Mutating a helical minibinder against a Bacillaceae 2Fe-2S protein

The binder covers a short helix and the loop that follows it on a 2Fe-2S iron-sulfur cluster-binding protein from Bacillaceae. This surface mixes nonpolar side chains with acidic and basic ones. All structures here are computed, and every effect on binding is a model's judgment of the interface, not a measurement.

Target sequence: MDTRRLTVGSLKERPAKPSVNVTAVEKGPTKVMKRKKPVPSIKVLQNNSVYKVIPKANQTLLDTALNQDQMLSFKCKKGTCGKCMVKVLNGMECLREPTIQEDKKLETKLNQGYRLACQAVVKGR

Starting binder, 63 residues: SNYYDDYYDSYQNMRQLRRIIRRLIRKIRRLIRRGARRNRRKIRKDRRKLRQFIKHYYEMLFP

The binder meets the target with two helices. Mutated positions always belong to the binder, and each mutant is built from the running best and compared with it.

1. In D5->E/S10->K/R34->Q, all on the first helix, D5 grazes target K78 and the other two make no lasting contact. The change increases the binder's predicted affinity, and this mutant becomes the running best. E5 still only grazes K78, while K10 and Q34 stay clear of the target, so the contacts do not explain the gain.

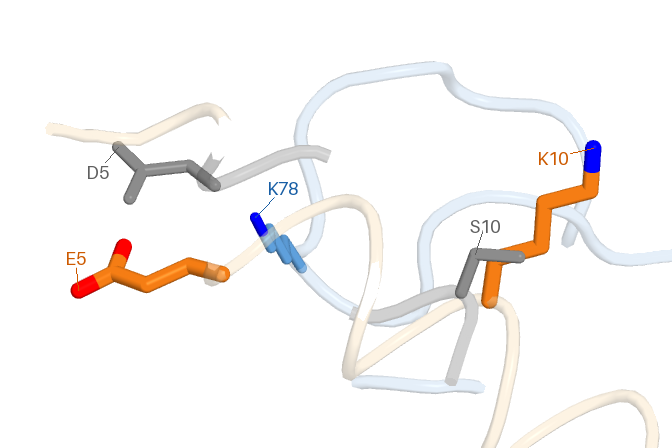
D5->E and S10->K near target K78, with old side chains gray, new ones orange and target residues blue. Only one of the repeated predictions is pictured each time, with dashes for its possible hydrogen bonds; a bond that most other predictions lack is treated as absent in the text.

2. Q16->N/K42->S/K45->L shortens a first-helix glutamine that hydrogen-bonds to target D63 and K77, and replaces two second-helix lysines with no regular partners. Predicted affinity falls sharply. The model cannot place the binder reliably. Asparagine may be too short to bridge both partners, although the lysine mutations could also contribute.

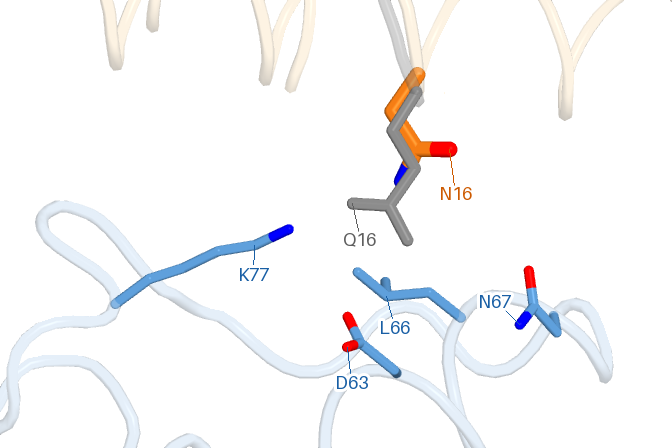
Q16->N with target D63, L66, N67 and K77.

3. Q16->D/R23->N/M60->T alters three contacts. Q16 bridges target D63 and K77, R23 on the first helix bonds to the N67 backbone and forms a salt bridge with D69, and M60 on the second rests against F74. There is reason to expect much weaker binding. No dependable complex emerges, perhaps because three shorter side chains give up too much reach at once.

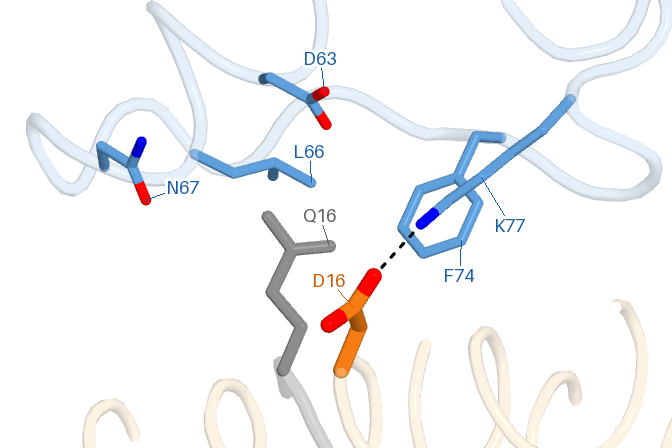
Q16->D with target D63, L66, N67, F74 and K77.

4. H56->Q replaces a second-helix histidine that lies against target M71, S73 and F74 and hydrogen-bonds to the F74 backbone. By the model's reckoning, this is a weaker binder than the running best. Q56 retains only M71, and binder F53 loses target Q70. In this setting, glutamine apparently fits the loop less well than the ring does.

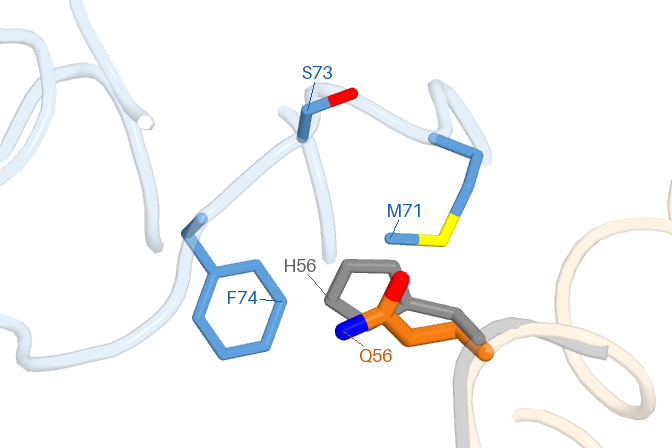
H56->Q with target M71, S73 and F74.

5. L24->P changes a first-helix leucine that sits against target D69. Should the binder carry it, affinity is expected to drop steeply. The binding arrangement becomes uncertain. Proline cannot donate a backbone hydrogen bond and probably distorts the helix between R23 and K27, both partners of target D69.

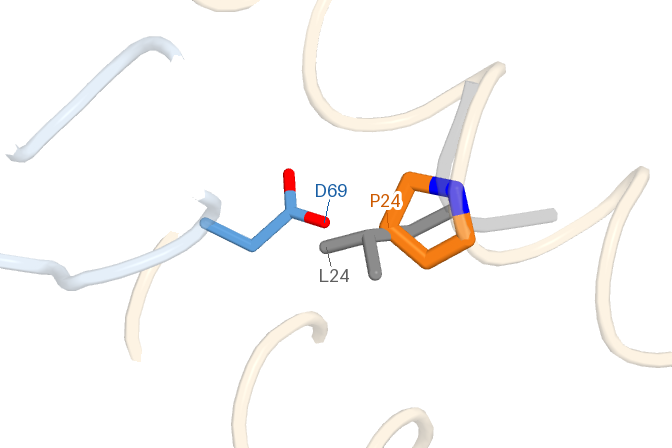
L24->P near target D69, with the mutant laid onto the earlier design's pose.

6. In N13->W/R23->K/K49->R, first-helix N13 lies against target F74 and K77 and hydrogen-bonds to K77 and the K75 backbone. R23 holds target N67 and D69, and second-helix K49 touches D69. Computationally, the mutant binds far less well, with no trustworthy placement. The basic swaps preserve charge, which makes bulky tryptophan in a polar site the natural suspect, though it is not tested alone.

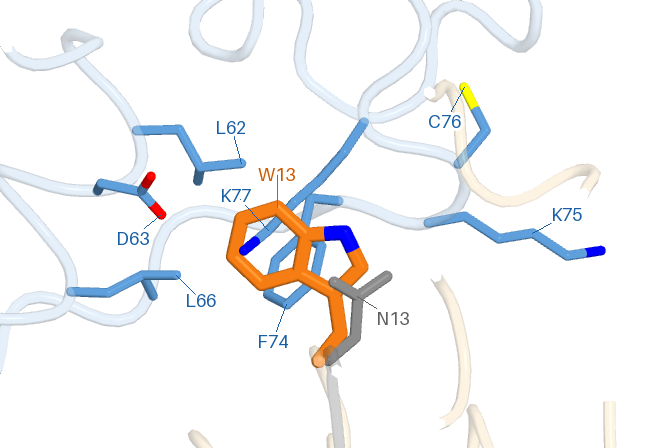
N13->W near target F74, K75 and K77, with the mutant laid onto the earlier design's pose.

7. Q52->M/F53->Y changes neighbors on the second helix. Both touch target M71, and F53 also meets L66, D69 and Q70. The pair greatly decreases predicted affinity, leaving the complex ill defined. Tyrosine's added hydroxyl may find neither room nor a partner there.

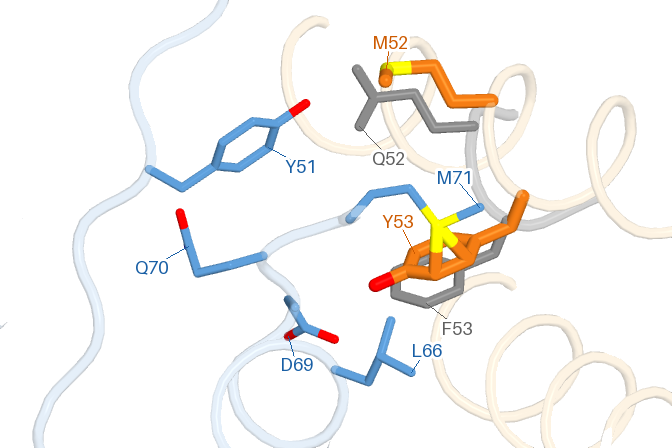
Q52->M and F53->Y with target Y51, L66, D69, Q70 and M71.

8. M60->Q replaces the methionine resting on target F74. Modelled affinity falls relative to the running best. Q60 merely brushes F74 and K75, while binder K49 loses target D69 and binder H56 loses S73. A polar amide is probably a poorer partner for the aromatic ring than methionine's thioether.

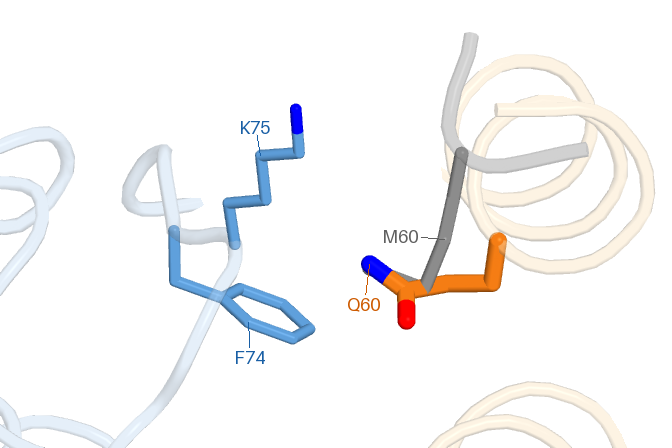
M60->Q with target F74 and K75.

9. N13->Q/K42->Q/F53->Y lengthens the asparagine bonded to target K75 and K77, changes a noncontacting lysine, and adds a hydroxyl to the ring beside target L66 and M71. Binding can be expected to be much weaker, and the model settles on no convincing complex. Tyrosine recurs from mutant 7, but the longer amide might also upset the hydrogen bonds at position 13.

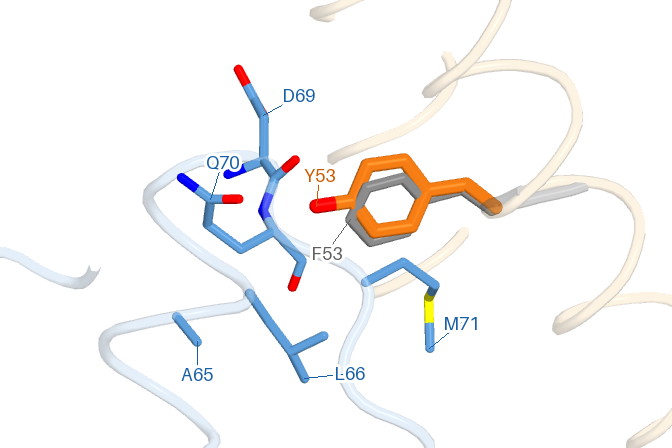
F53->Y near target L66, D69, Q70 and M71, with the mutant laid onto the earlier design's pose.

10. K49->Y/M60->F puts aromatic rings in place of the second helix's contacts with target D69 and F74. The model rates this a far weaker binder and cannot position it with assurance. Losing a positive charge beside D69 may be costly, as may a rigid ring where flexible methionine fits.

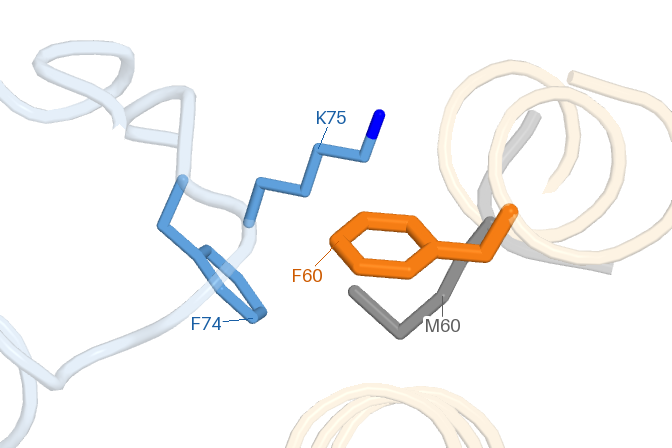
M60->F with target F74 and K75.

11. D9->R/Q16->D/L17->I changes three first-helix residues. D9 forms a salt bridge with target K78, Q16 bridges D63 and K77, and L17 touches F74. With these mutations, affinity is predicted to fall. The binder shifts: I17 keeps F74, D16 only skims K77, and R9 lies against the like-charged K78. Repulsion and lost hydrogen bonds are plausible causes. Since a complex survives, Q16->D alone may not explain mutant 3.

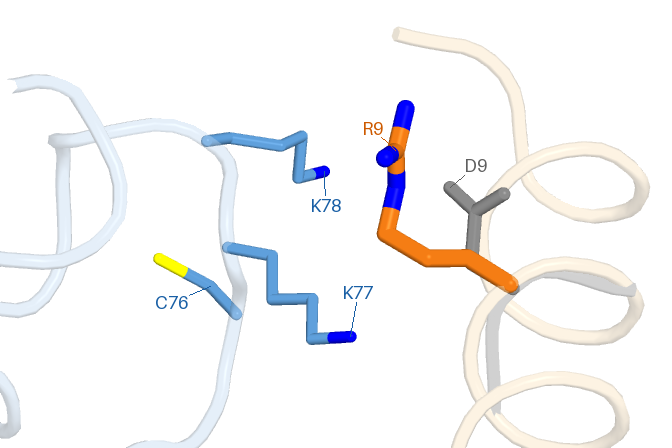
D9->R near target C76, K77 and K78, with the old binder laid onto the new pose.

12. K45->M/F53->M replaces a noncontacting lysine and the ring that meets target L66, D69, Q70 and M71. In computation, the mutant binds very unfavorably compared with the running best, and its placement is unreliable. Nonpolar character at position 53 is evidently no guarantee, although K45->M may be responsible.

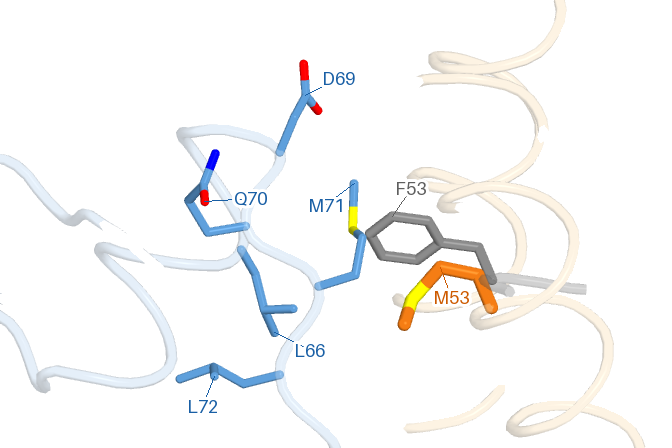
F53->M with target L66, D69, Q70, M71 and L72.

13. Q16->Y/K27->I/K42->L replaces the bridge to target D63 and K77, a first-helix salt bridge to D69, and a noncontacting lysine. The change strongly decreases predicted affinity, and no clear binding mode remains. Isoleucine cannot pair with D69, and tyrosine probably cannot reproduce the amide's two bonds.

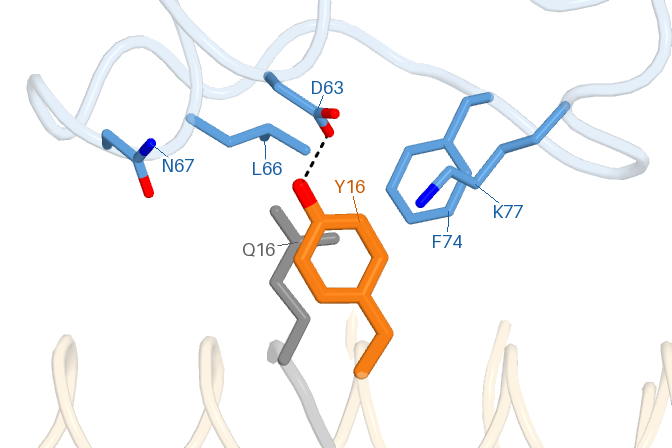
Q16->Y with target D63, L66, N67, F74 and K77.

14. Q16->W/L24->Q enlarges the residue between target D63 and K77 and makes the leucine beside D69 polar. Computed affinity falls a long way, and the binder's position is in doubt. Tryptophan cannot donate and accept hydrogen bonds as glutamine does, while losing leucine may loosen the helix pair.

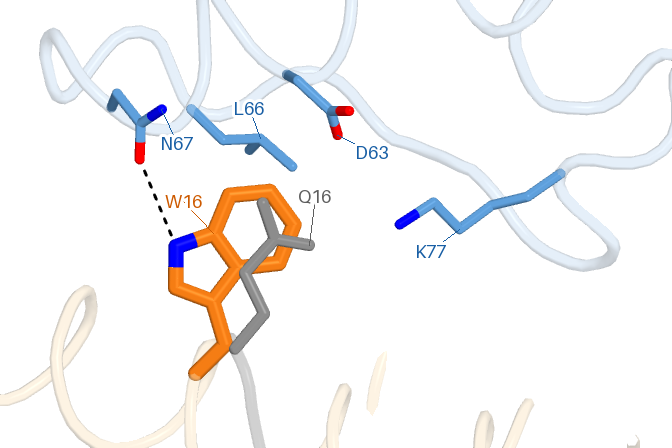
Q16->W with target D63, L66, N67 and K77.

15. Q52->S/F53->Y shortens one neighbor of target M71 and enlarges the other, which also touches L66, D69 and Q70. Much weaker binding is to be expected, again without a credible complex. Three mutants with different companion mutations now share Y53 and this outcome, which suggests that the site cannot accommodate tyrosine.

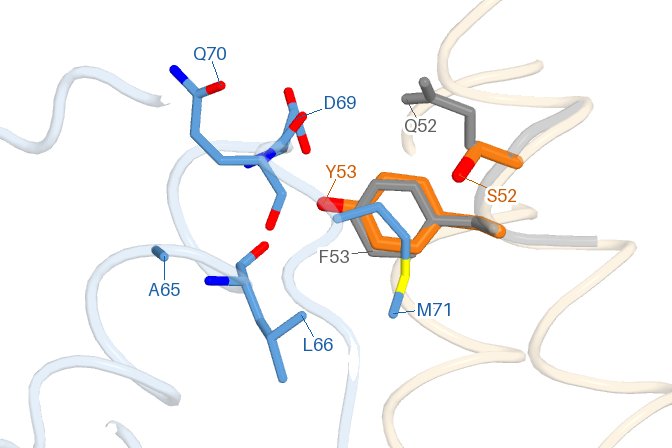
Q52->S and F53->Y near target L66, D69, Q70 and M71, with the mutant laid onto the earlier design's pose.

16. D46->Y replaces a second-helix aspartate with no lasting target contact. By the model's reckoning, this is a stronger binder, and it becomes the running best. Y46 lightly touches target D69, and binder K49 gains a hydrogen bond to the D69 backbone. Removing a negative charge near D69 may matter as much as adding the ring.

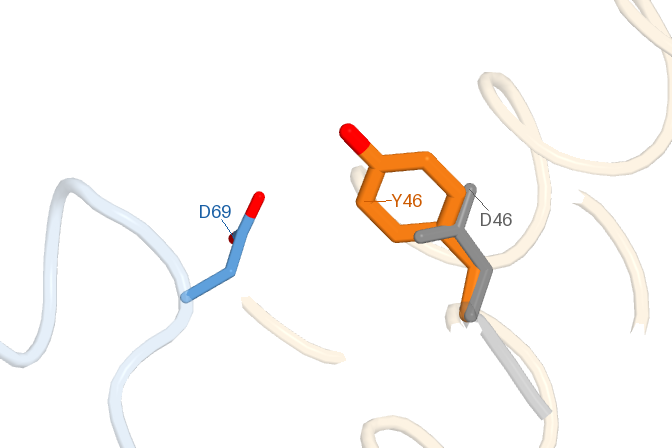
D46->Y with target D69.

17. F53->A/H56->Q removes two rings. F53 meets target L66, D69, Q70 and M71, while H56 now touches M71 and F74 and bonds to the F74 backbone. Should the binder carry both mutations, its affinity is predicted to rise, so they are kept. A53 touches only M71, and Q56 lies against F74 and hydrogen-bonds to the backbones of L72 and F74. Binder I20 gains target M71 and binder Q52 bonds to target Y51, although R23 loses its bond to N67. H56->Q was unfavorable in mutant 4, so alanine may let the loop settle where glutamine can reach its backbone. However, F53->A is not tested alone, and Y46 is also present now.

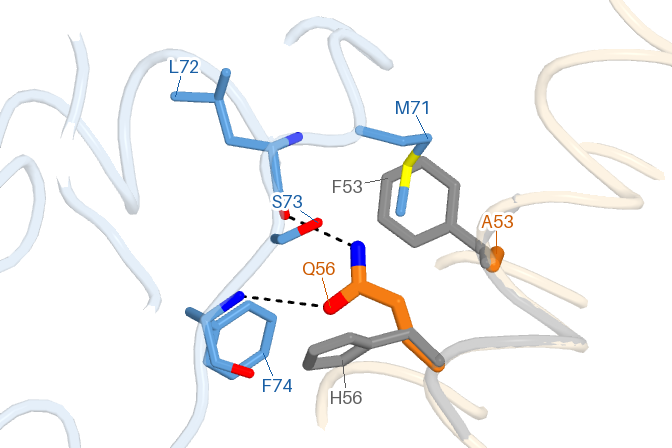
F53->A and H56->Q with target M71, L72, S73 and F74, the old binder laid onto the new pose.

The best design overall carries D5->E/S10->K/R34->Q/D46->Y/F53->A/H56->Q. It is predicted to bind far better than the starting binder, and its interface is modelled with confidence.

Final binder: SNYYEDYYDKYQNMRQLRRIIRRLIRKIRRLIRQGARRNRRKIRKYRRKLRQAIKQYYEMLFP

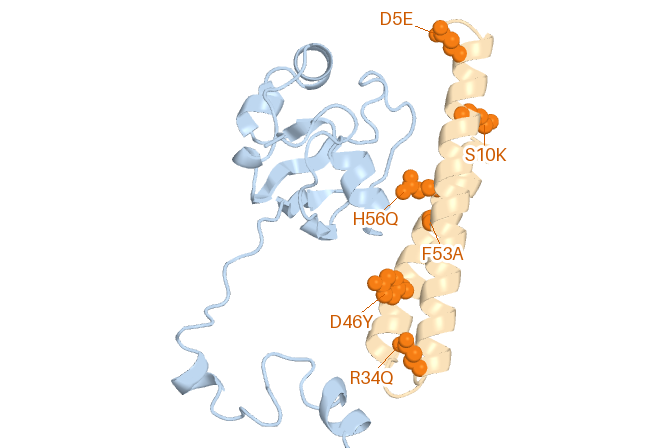
The final complex, with the target pale blue, the binder pale orange and side chains that differ from the start as orange spheres.

The predictions favor a binder that matches the target's charges. Target K78 takes acidic partners at binder positions 6 and 9, while target D69 takes basic R23, K27 and K49, with L24 and Y46 alongside. Amides of suitable length serve the polar sites: N13 for the target's K75 backbone, and Q16 for its D63 and K77.

For the nonpolar surface, the predictions favor L17 and M60 against target F74, and I20 against L66 and M71. Along the loop, they favor a small residue at binder position 53 together with Q56, which bonds to the target backbone, while Q52 reaches target Y51.

The clearest things to avoid are proline at binder position 24, glutamine at 60, aspartate at 46, and Q56 while F53 remains. Tyrosine at 53, a positive charge facing target K78, and replacements for N13 or Q16 also look unfavorable, though that evidence comes only from combined mutations.